# Designing a minibinder against a Clostridium phage head closure protein

The target was a phage head closure protein from Clostridium, possibly a single domain of it.

Target sequence: MRLKVNPGEFRHPIIIERCSNNEKEVDDDNIPIKRWEVLIEPRAKITNTTGKEFIALLGETSKVTTKFTIRAPRKIKISKKDRILYKDLYYNIKHLNDIMELGILLEIIGEVIE

Starting binder sequence: SNLSEEEKEAMKKFLKDALNETNDIHSESEAALNEEEKEIREEGGGSEEGKEELKEIKKEKFKAEMFFMRRLLKLIQALAALQ

A model of the two together, with the target as the first chain:
């Protein structure tokens, strides 16, 4: 039974970026320059999954993690190689979960880089 | 073999937690689909592309509703069998 409706829970704009590699562009050490380009800019529901929950499972303090829940993109498949920019912080994508395998909600566990 | 009373109570708790989780995910899925529908309508839902996107969301809402109804029924039936 559903007791409440919270319109607009998916209201936090985030940026998901994908790294492209142009082998012809190199730095001074002849290493290919990596470029991060915007893949999509969805609106997300954000829940902090702090180390407290992780400590209860593993007995360790971990880096700050954040759970981003978005409407599953229709034409783009997000992967662990992508990263999230939110409020000037970058997050590595640690886990992706298609909630109940419905193709409606994508749950992303991000670990802050900075 | 038959379940002990302790096993029955543990299973009831698991099923009740599953019911709550299912209802929460149903609500979140509905909110996400409603928000996407709103964005499509604001960006020009009268265009041919917008009309097709709205049809797809309506199909997704119906499919999701059928899935959640079926899952809730199974969970309720399992709880009833334990009582």

All structures and outcomes here were computed predictions rather than measurements, and real binding may differ.

## Helix 1 and the target's F10

The first variant changed the binder from A to L at position 31, E to Q at position 39 and A to E at position 64. The modelled interaction got much weaker. A31 had rested against the target's F10, A64 had grazed its I104, and E39 had lacked a steady partner. The mutated binder could not be placed reliably. A charge beside the hydrophobic I104 may have been costly, but no mutation was tested alone.

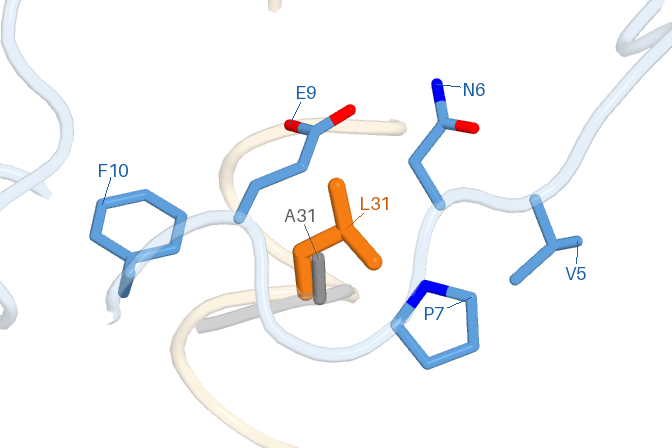
A to L at position 31, overlaid on the earlier pose, with the old side chain gray, the new one orange and target residues, including P7 and F10, blue. The close-ups each come from a single predicted structure, whose polar contacts are dashed; the text follows the consensus of the predictions, so the two can differ.

Again from the starting binder, the next variant combined N to Y at position 23, A to V at position 32 and E to D at position 53. It was predicted to stabilize the complex and became the parent sequence, the best design so far and the basis for further mutations. A32 had touched only the target's F10, whereas the larger valine also reached its R71 and L105. Binder residues D53 and E49 gained salt bridges to the target's R74 and K75, respectively, while position 23 lost its contact with the target's R2. Both fuller packing and charge pairing may have helped.

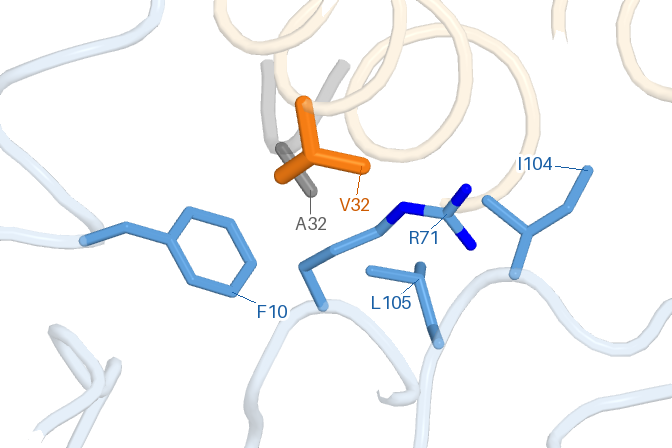
A to V at position 32, with the target's F10, R71, I104 and L105.

## Helix 2 and the target loops around R74 and L102

Mutating I to D at position 57 was predicted to be damaging. The isoleucine had only brushed the target's R74. Although aspartate could in principle pair with arginine, it found no lasting partner, and the binder adopted a different pose. A nearby opposite charge did not guarantee a salt bridge.

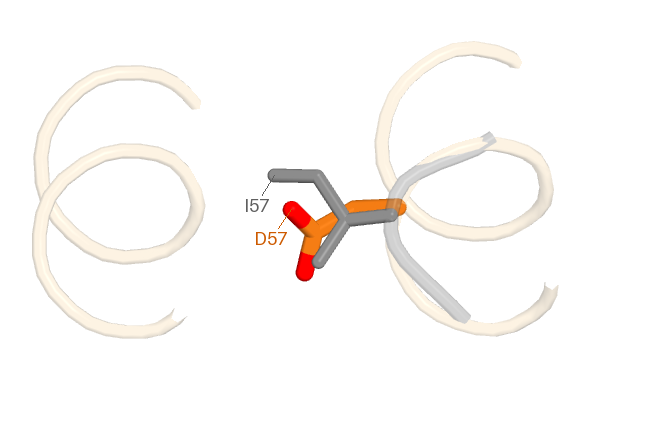
I to D at position 57, with the old binder overlaid on the new pose and no target residue near enough to draw.

With L to V at position 33, D to E at position 53 and A to G at position 64, the modelled interaction weakened sharply. In the parent sequence, L33 had packed against the target's I104, D53 had paired with its R74, and A64 had lightly touched its L102 and I104. No dependable pose remained. Smaller side chains may have loosened the packing, and glycine tends to destabilize helices, but these effects could not be separated.

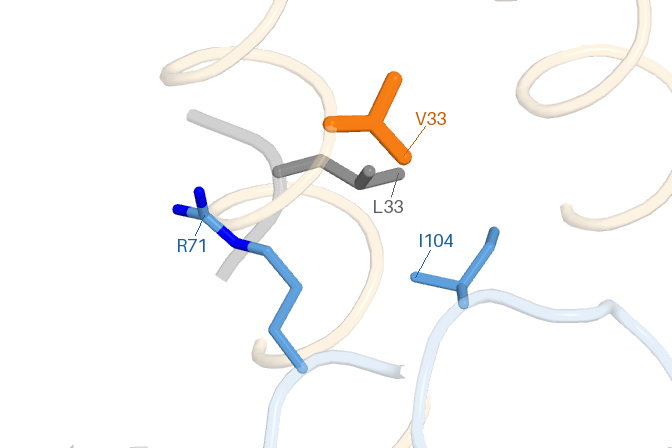
L to V at position 33, beside the target's R71 and I104.

A single mutation, F to L at position 67, was predicted to destabilize the complex greatly. The aromatic ring had lain against the target's M100 and L102, and without it the binder's placement became uncertain. Leucine is also hydrophobic, so the size or flat face of phenylalanine probably mattered.

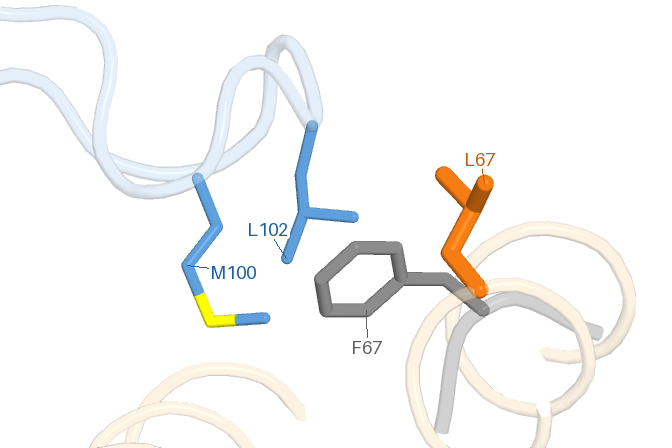
F to L at position 67, beside the target's M100 and L102.

Another variant joined F to L at position 67 with E to F at position 36 and E to I at position 60. It was predicted to be damaging, though less so than L67 alone. E36 had formed salt bridges with the target's R71 and R74, and E60 with that same R71. Now F36 leaned on the target's R74, I60 grazed its L102, and L67 kept only its M100. The binder shifted, losing contacts made by I25 and E28 while gaining others, including a salt bridge from its E21 to the target's K67. This rearrangement may have offset part of the loss.

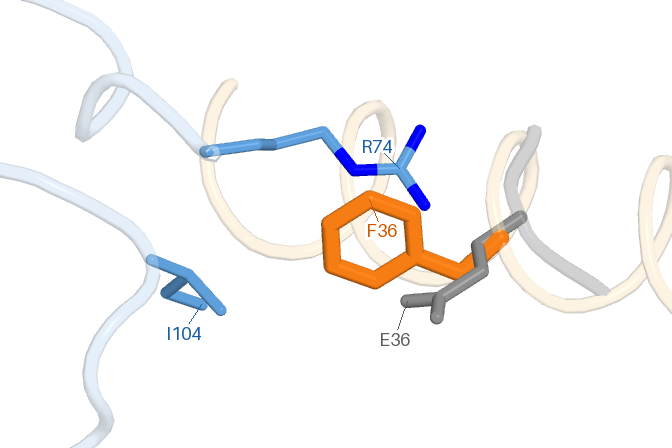
E to F at position 36, near the target's R74 and I104, with the old binder overlaid on the new pose.

## Charged and hydrophobic contacts along helix 1

The combination of E to Q at position 35, E to D at position 36 and A to D at position 64 made the modelled interaction far weaker, leaving no credible pose. E35 had made no steady contact, but E36 had bridged the target's R71 and R74. The shorter aspartate may have fallen short of those arginines, or D64 may have been poorly suited to the target's nonpolar L102 and I104.

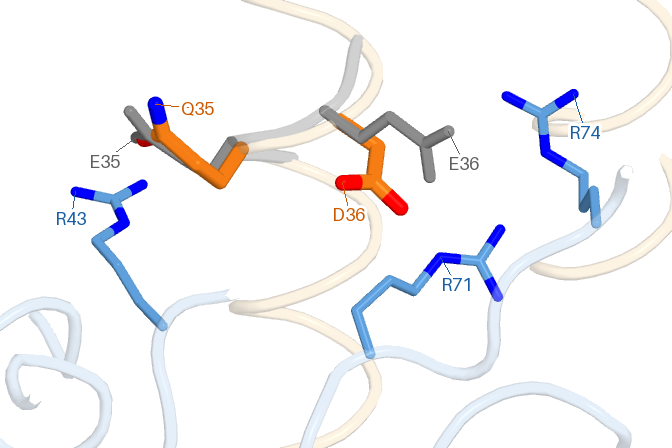
E to D at position 36 and E to Q at position 35, overlaid on the earlier pose near the target's R43, R71 and R74.

Changing A to N at position 31 was predicted to destabilize the complex. A31 had no steady target contact in the parent sequence, and the asparagine only skimmed the target's R71 in an altered pose. The contacts did not explain the loss.

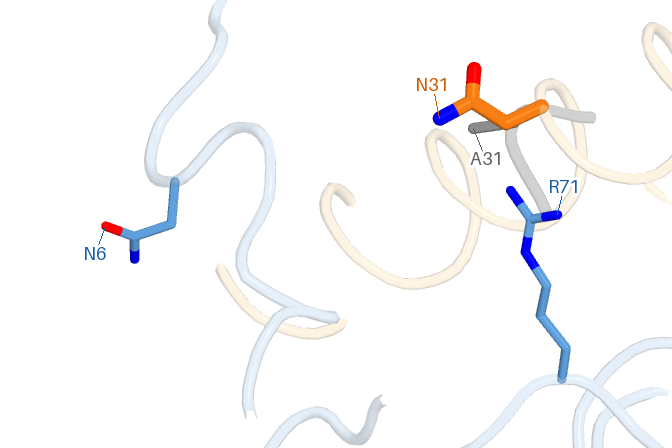
A to N at position 31, with the target's N6 and R71.

Together, E to L at position 28, E to W at position 39 and E to V at position 60 were predicted to be tolerated, with no clear gain, so the parent sequence was kept. The glutamates lost their salt bridges to the target's K45, R43 and R71, respectively. L28 packed against the target's F10 and L105 and V60 against its I104, while W39 found no partner. Hydrophobic packing, and relief of repulsion between the binder's E28 and the target's E9, may have balanced the lost charge pairs.

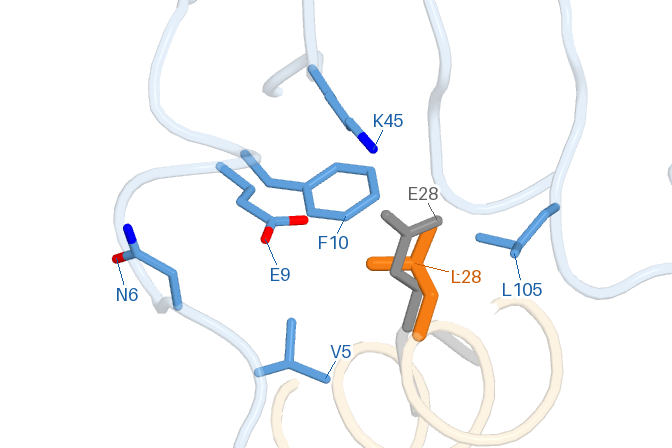
E to L at position 28, among the target's E9, F10, K45 and L105.

The mutation I to L at position 25 was predicted to be severely damaging. I25 had nestled against the target's I99 and M100, whereas the leucine variant had no well-defined placement. Because these side chains are isomers, the result suggested that the site was sensitive to where the side chain branched.

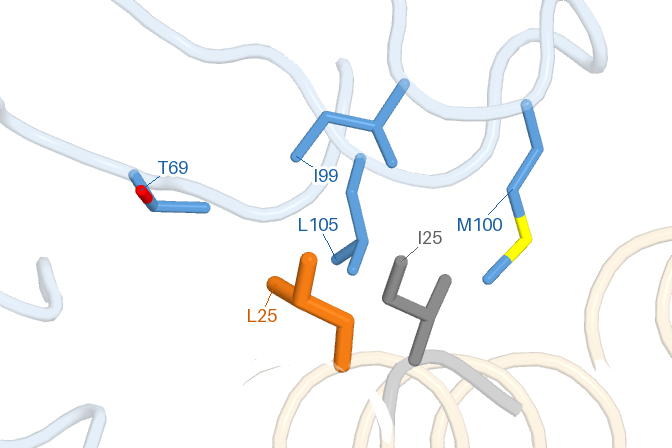
I to L at position 25, with the target's T69, I99, M100 and L105.

After A to D at position 31, the modelled interaction got much weaker, and no reliable pose emerged. The alanine had no steady contact to lose, so the aspartate itself was the likely problem, perhaps because it brought a charge close to the target's nonpolar P7.

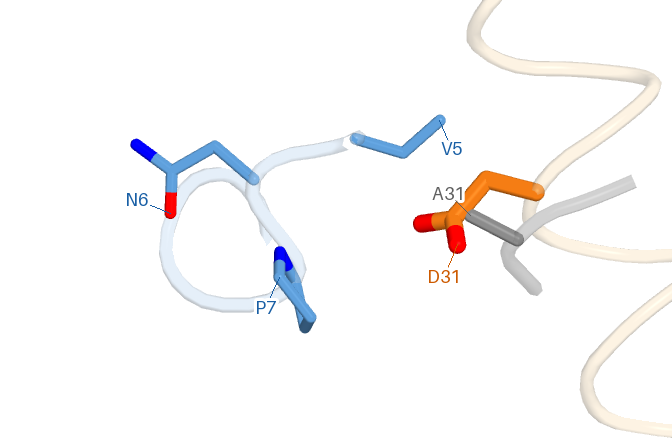
A to D at position 31, near the target's V5, N6 and P7.

A variant with E to R at position 28, L to S at position 33 and E to D at position 36 was predicted to destabilize the complex strongly. The binder could no longer be positioned with confidence. Each mutation offered a possible cause: R28 put a positive charge where glutamate had paired with the target's K45, S33 removed hydrophobic bulk from beside its I104, and D36 shortened the reach toward its R71 and R74.

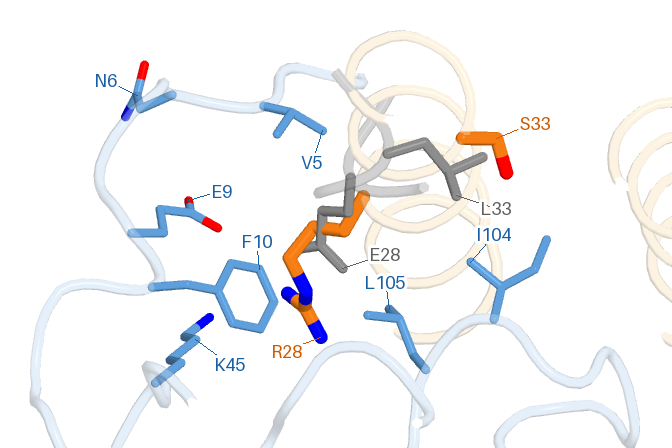
E to R at position 28 and L to S at position 33, with target residues including F10, K45 and I104.

## Polar side chains on both helices

Combining S to D at position 27, L to V at position 33 and E to Q at position 60 greatly weakened the modelled interaction. Position 27 made no steady contact before or after, and V33 still met the target's I104. Position 60 traded its salt bridge with the target's R71 for packing on I104 and hydrogen bonds to the target backbone at L102 and G103. The binder's V32 and E39 gained contacts, but its F67 lost the target's L102. These exchanges did not clearly account for so large a loss.

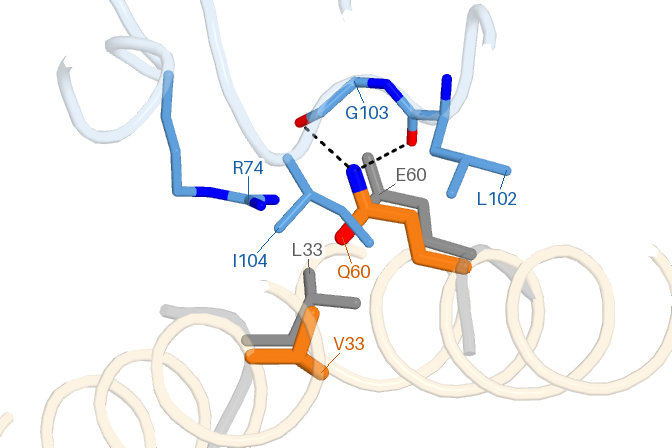
E to Q at position 60 and L to V at position 33, near the target's R74, L102, G103 and I104, with the old binder overlaid on the new pose.

Changing D to N at position 24 was predicted to be advantageous, and this variant became the parent sequence. The mutation removed a negative charge while keeping nearly the same shape. Neither residue touched the target consistently, so the contacts left the gain unexplained.

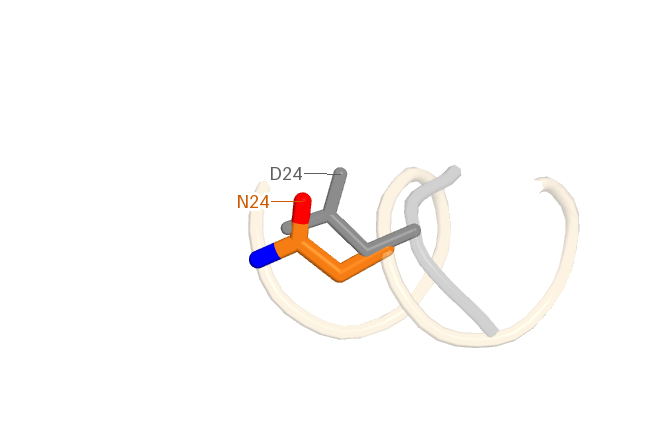
D to N at position 24, with no target residue near enough to draw.

On its own, E to Q at position 60 made the modelled interaction weaker. E60 had paired with the target's R71 and rested against its R74. The glutamine hydrogen-bonded to the target's R74 and G103 backbone and packed against its I104. Elsewhere, the binder's E39 gained a salt bridge to the target's R71, while D53 lost its own to R74. The new contacts apparently did not repay the lost ones.

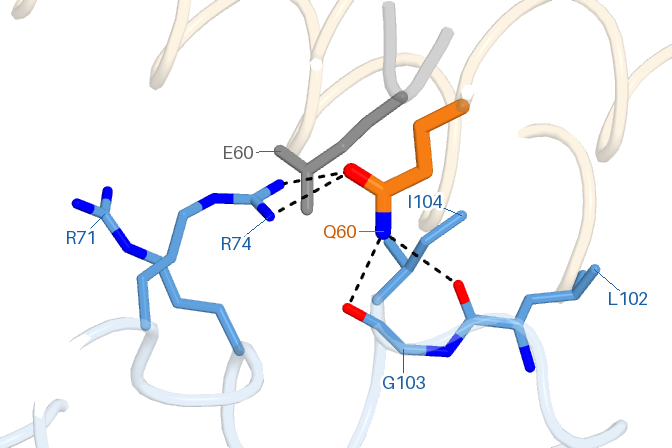
E to Q at position 60, with target residues including R71, R74, G103 and I104.

## The target surfaces around F10, M100 and I104

The charge reversal E to K at position 28 was predicted to be highly damaging. E28 had packed against the target's F10 and formed a salt bridge with its K45, and the lysine variant gave no trustworthy pose. Since leucine had been tolerated here in a combined variant, repulsion from K45 seemed a likelier cause than loss of the salt bridge alone.

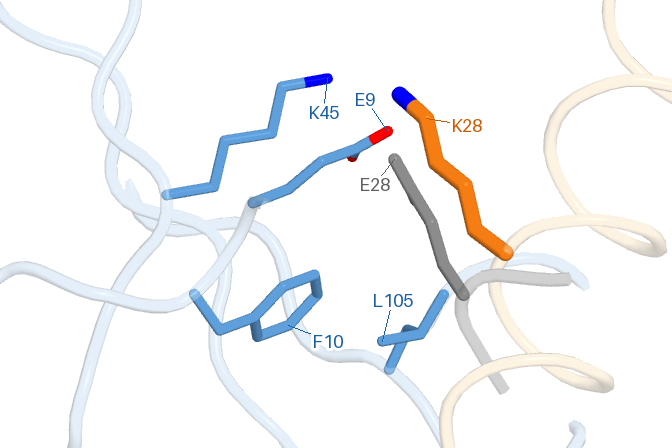
E to K at position 28, among the target's E9, F10, K45 and L105.

With F to L at position 68, the modelled interaction stayed about the same, and the mutation was not carried forward. F68 had touched the target's M100 and L102. The leucine held neither contact, while the binder's E60 gained one with the target's I104. Despite sharing its partners with F67, F68 appeared much less important.

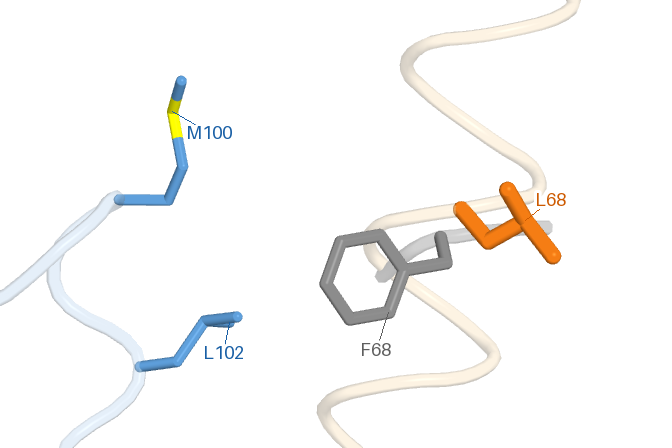
F to L at position 68, beside the target's M100 and L102.

Mutating L to N at position 33 was predicted to destabilize the complex severely. The leucine had covered the target's I104, and with asparagine the binder found no convincing placement. A polar amide probably made a poor substitute against a side chain that offered no hydrogen bonds.

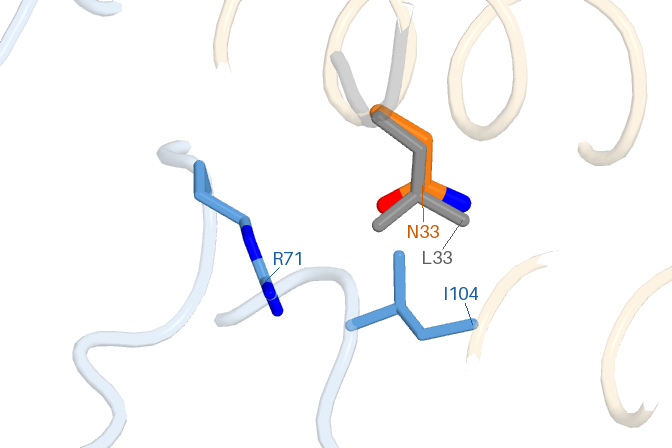
L to N at position 33, overlaid on the earlier pose beside the target's R71 and I104.

With A to Y at position 31, the modelled interaction got stronger, and the mutation was kept. Where alanine had made no steady contact, tyrosine packed against the target's P7 and F10 and hydrogen-bonded to the backbone of P7. Its ring and hydroxyl probably supplied a combination of reach, packing and polarity that the shorter asparagine and aspartate could not.

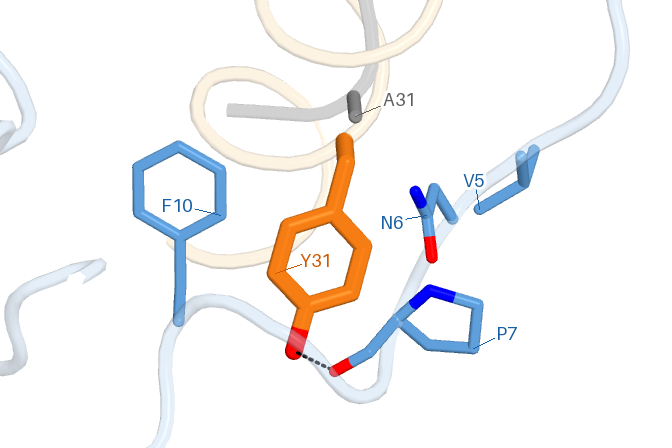
A to Y at position 31, with the target's V5, N6, P7 and F10.

## The whole interface

This variant was the best overall, with a modelled interaction far stronger than the starting binder's and a confidently predicted interface. It carried N to Y at position 23, D to N at position 24, A to Y at position 31, A to V at position 32 and E to D at position 53.

Final binder sequence: SNLSEEEKEAMKKFLKDALNETYNIHSESEYVLNEEEKEIREEGGGSEEGKEDLKEIKKEKFKAEMFFMRRLLKLIQALAALQ

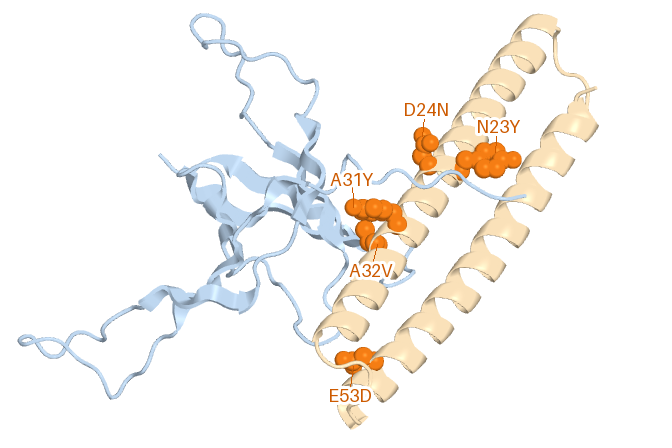
The final complex, with the target pale blue, the binder pale orange and side chains that differ from the start as orange spheres.

The predictions favored closely fitting hydrophobic side chains along the target loop from I99 to I104: isoleucine at binder position 25, leucine at 33 and phenylalanine at 67, with more freedom at 68. Around the target's F10, they favored tyrosine at binder position 31 and, as part of a combined variant, valine at 32. Asparagine was preferred to aspartate at binder position 24, for no evident structural reason.

The best design also met the target's positive charges with acidic side chains: binder E28 faced the target's K45, while binder E36, E49, D53 and E60 faced its cluster of R71, R74 and K75. Some salt bridges could be traded for hydrophobic packing, though without predicted gain. The predictions argued against leucine at binder positions 25 and 67, a positive charge at 28, short polar residues at 31 and 33, aspartate at 57 and glutamine at 60. Acids or glycine at binder position 64 also looked unfavorable, although they were tested only alongside other mutations.